Substitutions in a minibinder against a DUF1826 domain-containing protein

Our target is a DUF1826 domain-containing protein from Gammaproteobacteria, with this sequence: MPSSLPGRPLSPEPPRHLVGKDSRVTHHINEPEVNLTLWRRTPLEAVAREVARLQAADLPDIRCRTSPPTFDADMGALLTGQGLDPKIFGAWRADLRRLADLFFAFCAGREVTTRLETTDVDGCPRFHVDRTHLRLLCTYRGPGTEWLTDAQVDRDAQASGASNTHIIRFGEPSRLEPFWVGILKGDAYPGNAGRGLVHRSPPIAGSGQTRVLFCLDC

We start from this 70-residue minibinder: MEIELDMVRIIYKDGIEAIYSLNGKLVKDPEDDDTAIIVQSKKGKLVIPTKETKKVILYKGNKKLIIKLK

Folding the sequences together gives this model.
């Protein structure tokens, strides 16, 4: 199918990844062949000040189910359950709600799992593909998720368990900068098996940084 | 003869970036005709109109060619 990007000529092959400064770029995620839409937004100063208060141990990898009517309560309970006062994170919670509302629109009634995490240790260091339908990622502080374009990936090496050196054909990984919002397809997305976005947690251990990650899966 | 490539990044004037992962060849550049850049792949032609485009980056492995348009 030719590309239908607004204001652009038709193309017989749609793009794989779309990047833009406006949230409307995310509306393209359900188009055939697109496996990443990346919204490069300017940091929100009030949110940045709030998340600067967090320490690496504050939010371990806690996952919970959520839904549009329960989201605000779910985030409040998640923070309270970890001994954090939700009232001092008001701007952050409002932004989490904004991103969640965006993501709920794409999930078509599928169950949504949320993850809100602080860490200063390495996560999954190997480039991999999610087994989920869709994932939203936003790093509010610290290094963001690293990802590879399809051209940069040796899919056979990735699938066979090879090291990152063999998975990367060329160049350096891209990184989601703080406050950027990525919506990406996993292998469970219809028609996307074996073609999910290849990505990894950034190295962080020993750097003195704390990563603050928000993730939604459906 | 023709420049081989495996990735194309298009930066449009409105700020949208589109990234194509394809094995292809550059068959028309703005020096020949300033209306379009054309990349030929197995699936067809990628036609990039110069009027709406700020920059195109063509990649072959670690090598890249940058075409700036104004």

All the structures and outcomes here come from computation, and none is measured by experiment.

We begin with E17M and S21P, both in the binder's second strand. E17 pairs its backbone with target V19 and forms a salt bridge with target R40. S21 rests against target D150 and A151, hydrogen bonding to the latter's backbone. Our model suggests that the pair greatly hinders recognition of the target, so the starting design remains our incumbent, the best so far. The variant has no reliable placement, which leaves us no contacts with which to divide the blame.

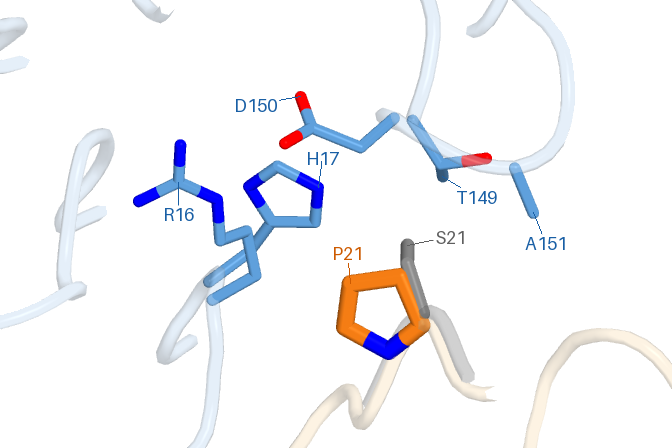
S21P overlaid on the incumbent's pose near target T149, D150 and A151, with the old side chain gray, the new one orange and the target's residues blue. Each close-up shows one of several predicted models, with close polar atoms joined by dashes; a bond that most other predictions lack is treated as absent in the text.

Next come D6M, I19L, S21Y and L22K. In the first strand, D6 touches target F170. I19 makes backbone hydrogen bonds with target R16 and H17, S21 meets target D150 and A151, and loop residue L22 has no regular partner. When we assess binding, this variant is predicted to bind far less strongly than the incumbent, and we set it aside. Its position is uncertain. A tyrosine might crowd the site that serine occupies, but any of the four substitutions could be responsible.

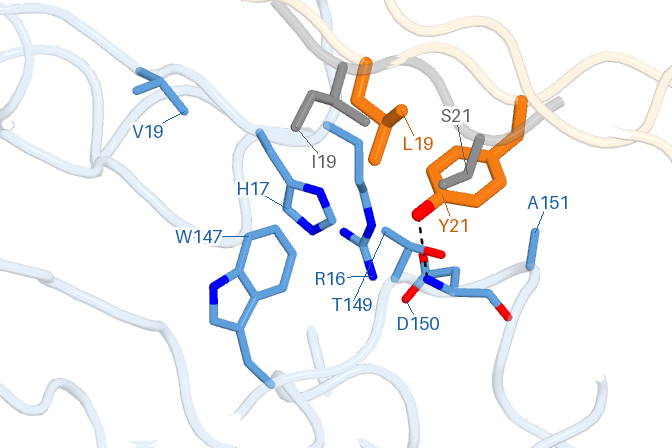
S21Y and I19L, with target R16, H17, D150 and A151.

Now take Y20M and L46Y. The ring of Y20, in the second strand, lies against target P14 and P15, while L46 in the fifth strand grazes target S11. We try the pair, and modelled binding drops sharply, so the incumbent stays. No dependable complex emerges. Aromatic rings often stack well on prolines, but we cannot tell whether removing one ring or adding the other matters here.

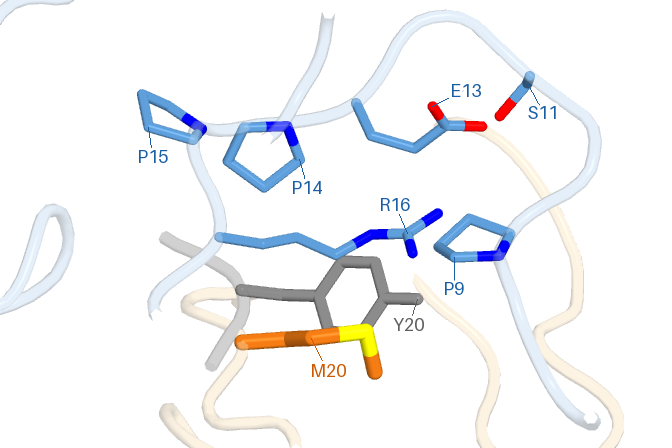
Y20M beside target E13, P14, P15 and R16.

The next variant enlarges two small residues, with A18L and G61Y. A18, in the second strand, contacts target P15, and G61, in a loop, just reaches target F170. Per the model, the pair probably impairs recognition, and we keep neither substitution. Binder L18 now meets target M1, P9, P15 and L18, while Y61 leans on target F170 and bonds to the backbone of target R169. However, binder D6 loses target F170, and binder N62 loses its hydrogen bond to target G171. Those losses may outweigh the additions.

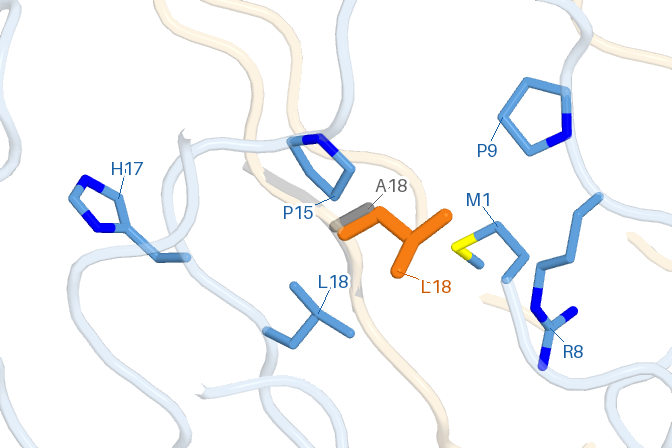
A18L among target M1, P9, P15 and L18.

What about E17G with L22P? E17 has its backbone pairing with target V19 and its salt bridge to target R40, and L22 holds nothing consistently. Our model suggests that these substitutions hinder recognition, so we stay with the starting design. G17 keeps the pairing but gives up the salt bridge, and P22 only brushes target E13. Glycine may loosen the strand while offering no side chain in return, although the proline could also contribute.

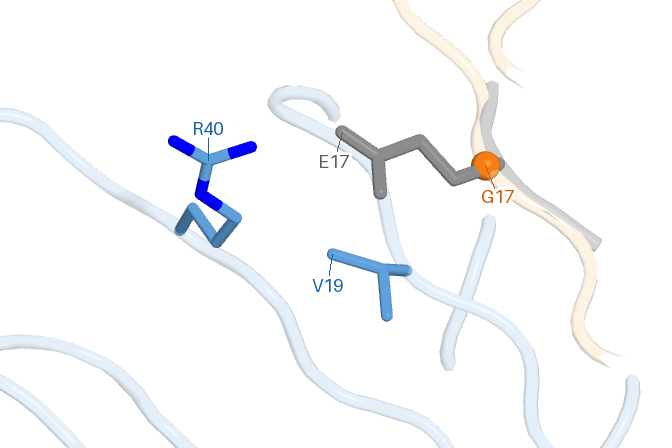
E17G with target V19 and R40.

We turn to M7E and E17M. M7, in the first strand, lies against target T149 and A151, and E17 engages target V19 and R40. This variant is predicted to bind more strongly than the incumbent, and it takes over. E7 keeps both neighbours and adds a hydrogen bond to target T149. M17 retains the backbone pairing and trades the salt bridge for side-chain contact with target V19. Plausibly each suits its partner, a carboxylate beside a hydroxyl and a nonpolar chain beside a valine, though we cannot separate their contributions.

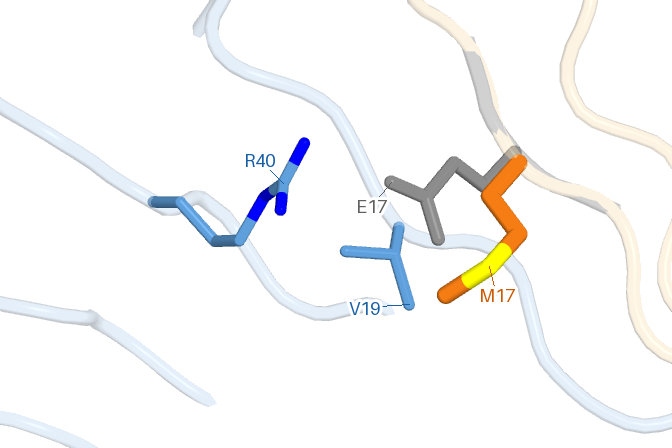
E17M with target V19 and R40.

On that background we make Y20M and S21P. Y20 sits against target P14 and P15, and S21 touches target D150 and A151, bonding to the A151 backbone. With both in place, binding rises, per the model, and we carry them forward. M20 keeps target P15. P21 gives up the hydrogen bond but fits against target R16, D150 and A151, and binder L22 now reaches target E13. Proline's rigidity may help shape this stretch. Notice that each substitution appeared earlier in a variant that fared far worse, so the surrounding sequence seems to matter.

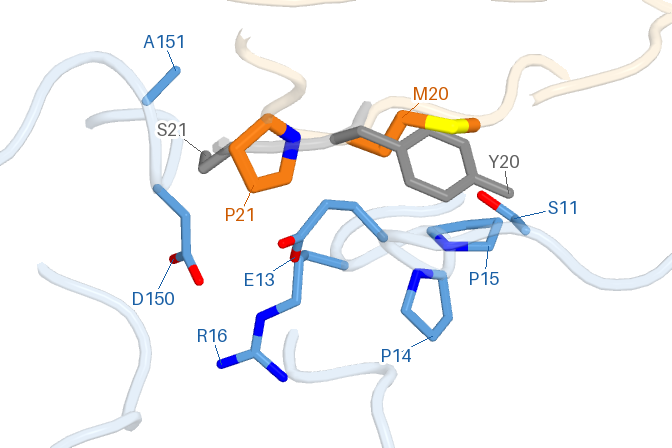
S21P and Y20M, with target P14, P15, R16, D150 and A151.

Now consider D6N and G61Y. In the incumbent, D6 forms a salt bridge with target R169 and touches target F170, which G61 also skims. Per the model, the pair probably impairs recognition severely, and the incumbent stands. The variant cannot be placed with confidence. Asparagine lacks the charge for a salt bridge, and tyrosine may strain a loop that needs glycine, but these are guesses from chemistry.

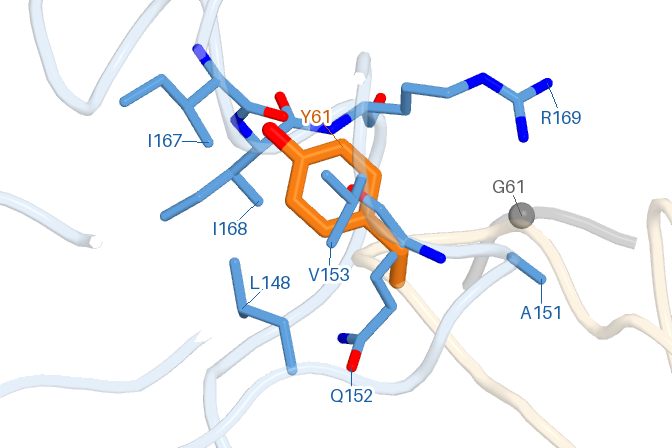
G61Y overlaid on the incumbent's pose, near target I167, I168 and R169.

We revisit A18L and G61Y on the present incumbent, where A18 still touches target P15 and G61 grazes target F170. Our model suggests that the pair hinders recognition, so it is dropped. The binder shifts, and its L18 meets target R16 and L18, while Y61 makes little contact for its size. Binder I19 loses its backbone bond to target R16, and M20 moves from target P15 to R16. These contacts alone do not tell us which substitution is costly.

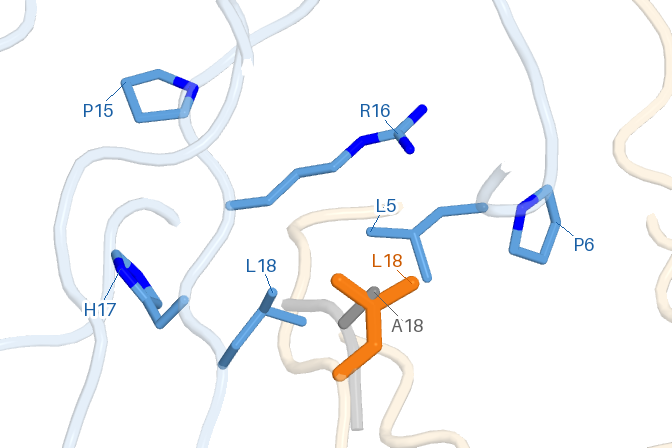
A18L with target P15, R16, H17 and L18.

The next variant combines D6N, A18L, L46Y and V47T. D6 engages target R169 and F170, and A18 touches target P15. In the fifth strand, L46 lightly contacts target S11 and P12, and V47 brushes target P9. Assessed for binding, the variant is predicted to hold the target more strongly than the incumbent, so all four substitutions go forward.

The binder shifts again. Its L18 nestles among target P6, R16 and L18, and N6 keeps target F170 without the salt bridge. Y46 lies on target G7, and T47 skims target P6 and G7. Binder Y12 gains target M1 and P2, and D14 bonds to the backbone of target M1. This hold on the target's N-terminal stretch may repay the loss of I19's backbone bond to target R16. No single substitution earns the credit, but since D6N and A18L can both be accommodated, suspicion for their earlier results falls on G61Y.

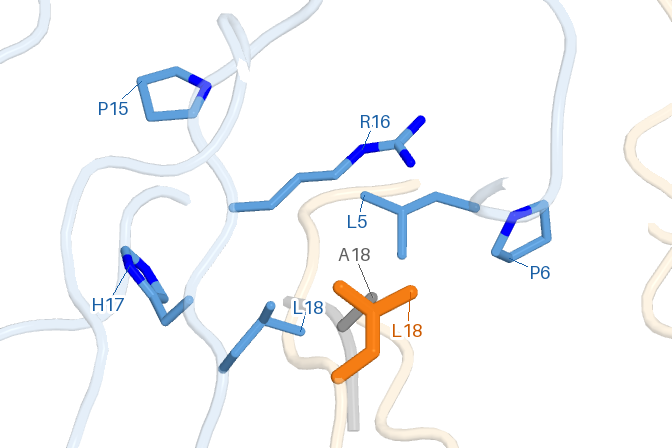
A18L with target L5, P6, R16 and L18.

Next are E4D and I16T. E4, in the first strand, has no lasting contact, and I16, in the second, rests against target M1. We try them, and computed binding drops, so neither is kept. D4 remains unengaged and T16 still touches target M1, so the contacts do not explain the result. Perhaps the smaller, more polar threonine is a poorer partner for methionine.

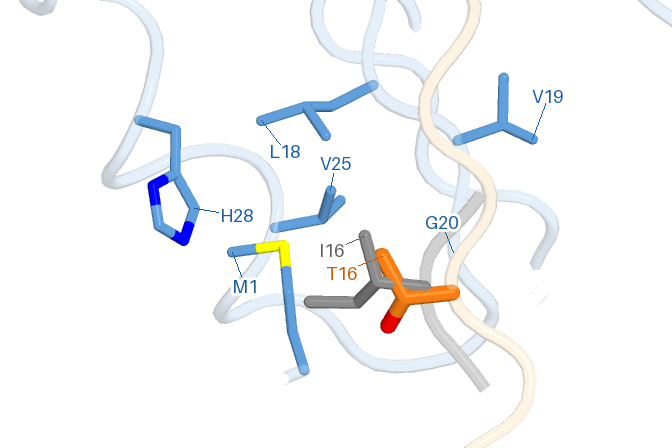
I16T near target M1, L18, V25 and H28.

Here are E7Q and M20L. E7 hydrogen bonds to target T149 and touches target A151, while M20 lies along target R16. Per the model, these substitutions probably do great harm to recognition, and we retain the incumbent. There is no trustworthy arrangement to inspect. The charge at binder position 7 may matter, or branched leucine may fit less well than flexible methionine.

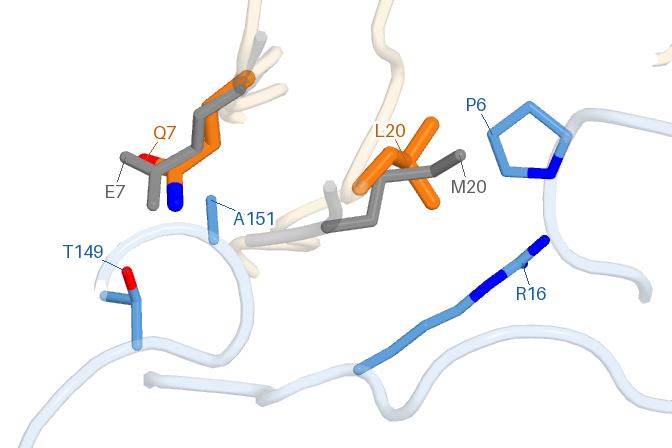
E7Q and M20L overlaid on the incumbent's pose, with target P6, R16, T149 and A151.

We move to E7S, I19L, K43V and E52W. E7 bonds to target T149, and I19 pairs its backbone with target H17 while touching H17 and T149. In the loops, K43 now has no steady partner and E52 contacts target P2. Our model suggests that this set strongly hinders recognition, and it goes no further. No binding position is well supported. Both E7 and I19 meet target T149, so changing them together may undo that patch, though the loop substitutions remain suspects too.

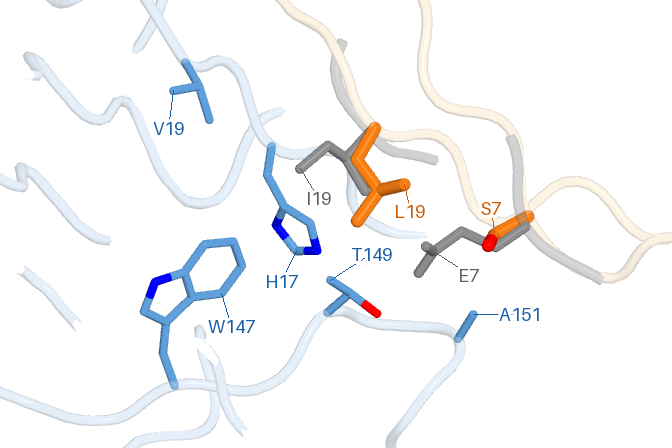
I19L and E7S overlaid on the incumbent's pose, with target H17, W147, T149 and A151.

Now we take M17G and P21T. M17 holds target V19 through both backbone and side chain, and P21 sits against target P14, D150 and A151. The variant is expected to bind much less strongly than the incumbent, which we keep. Without a reliable complex, we can only infer that losing methionine's packing and proline's rigidity leaves the second strand less ready to bind.

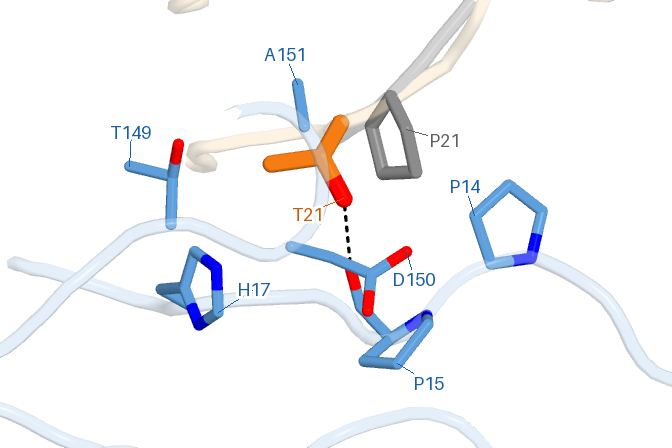
P21T with target P14, D150 and A151.

Then we have I19G and G61S. I19 lies against target H17 and T149 and pairs with the H17 backbone, whereas G61 hardly reaches target F170. We try the pair, and predicted binding falls steeply, leaving the incumbent in place. The model finds no convincing placement. Glycine can still form backbone bonds, so a likely cost is losing isoleucine's bulk and preference for strands, though G61S may share responsibility.

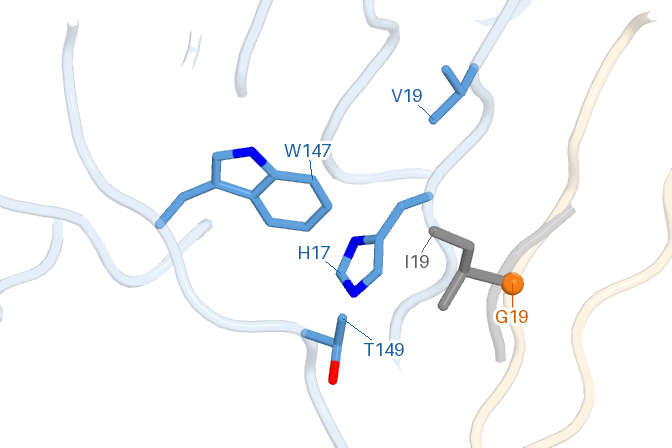
I19G overlaid on the incumbent's pose, with target H17, V19, W147 and T149.

Consider I16V with I19Q. I16 touches target M1, and I19 contacts target H17 and T149. Per the model, the pair probably weakens recognition a great deal, and we discard it. The new contacts cannot be read with confidence. Valine shortens one nonpolar side chain and glutamine makes the other polar, so both could reduce packing along the strand.

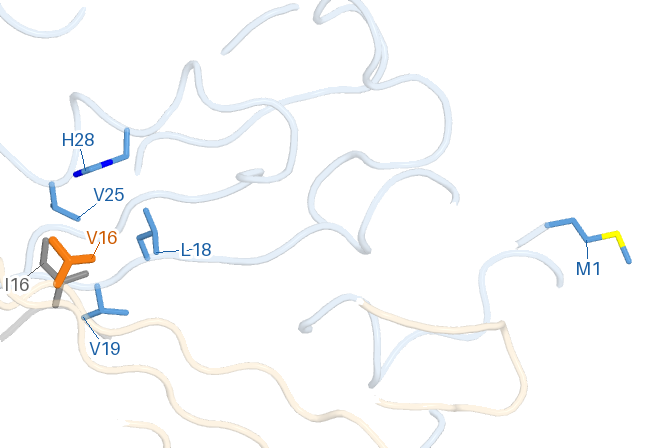
I16V near target M1, L18, V25 and H28.

Next we make Y12F and G15V. Y12, in the first strand, rests on target M1 and P2, and G15, in the second, brushes target V19 and G20. Our model suggests that these substitutions greatly hinder recognition, so neither is adopted. The binder takes a different position, where neither F12 nor V15 has a consistent partner. The tyrosine hydroxyl may matter, or valine may not fit where the chain turns into the second strand.

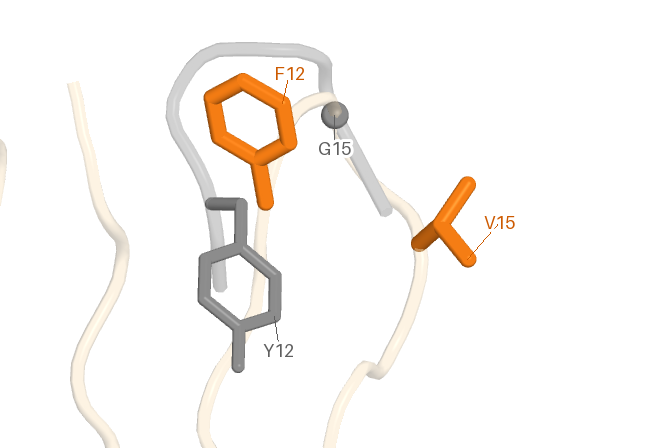
Y12F and G15V, with the incumbent laid onto the variant's pose and no target residue near enough to draw.

We come to I16H and N62Y. I16 contacts target M1, and loop residue N62 hydrogen bonds to the backbone of target G171. This variant is predicted to bind far less strongly than the incumbent, and we leave it behind. Its placement is unresolved. Histidine may suit the methionine contact poorly, and tyrosine may be unable to reproduce asparagine's hydrogen bond.

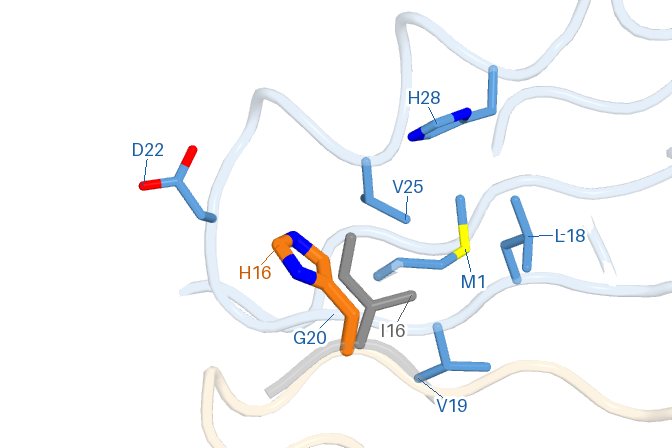
I16H overlaid on the incumbent's pose, near target M1, L18, V25 and H28.

The best design overall therefore carries D6N, M7E, E17M, A18L, Y20M, S21P, L46Y and V47T. Its interface is modelled with confidence, and it is predicted to bind far better than the starting design. Here is its sequence: MEIELNEVRIIYKDGIMLIMPLNGKLVKDPEDDDTAIIVQSKKGKYTIPTKETKKVILYKGNKKLIIKLK

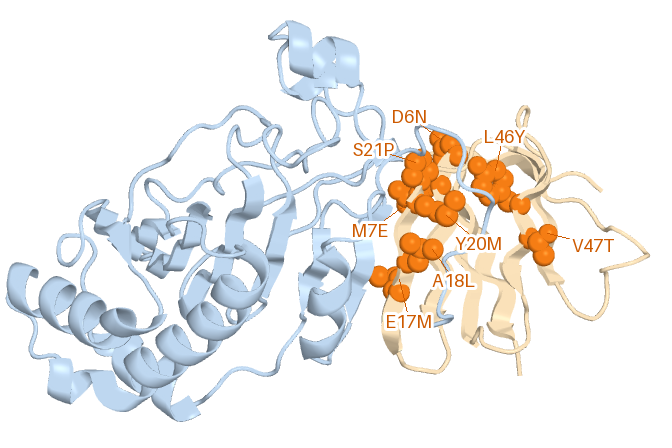
The whole final complex, with the target pale blue, the binder pale orange and the side chains that differ from the start as orange spheres.

So what does this target want? The predictions favor a binder whose second strand pairs with the target's backbone, position 17 with target V19 and position 19 with target H17. They favor nonpolar side chains along that strand: I16 against target M1, M17 against target V19, L18 among target P6, R16 and L18, I19 against target H17 and T149, and M20 along target R16. P21 completes the run against target P14, D150 and A151.

Around that strand, the favored design offers hydrogen bonds from E7 to target T149, and from D14 and N62 to the backbones of target M1 and G171. Its N6 touches target F170, and the aromatic rings of Y12 and Y46 meet the target's N-terminal stretch. The salt bridges to target R40 and R169 appear dispensable.

The predictions disfavor variants that put glycine at binder position 17 or 19, replace either I16 or I19, or give G15 or G61 a side chain. Because substitutions always come in groups here, we should read these as preferences among combinations, and judge each side chain together with its neighbours.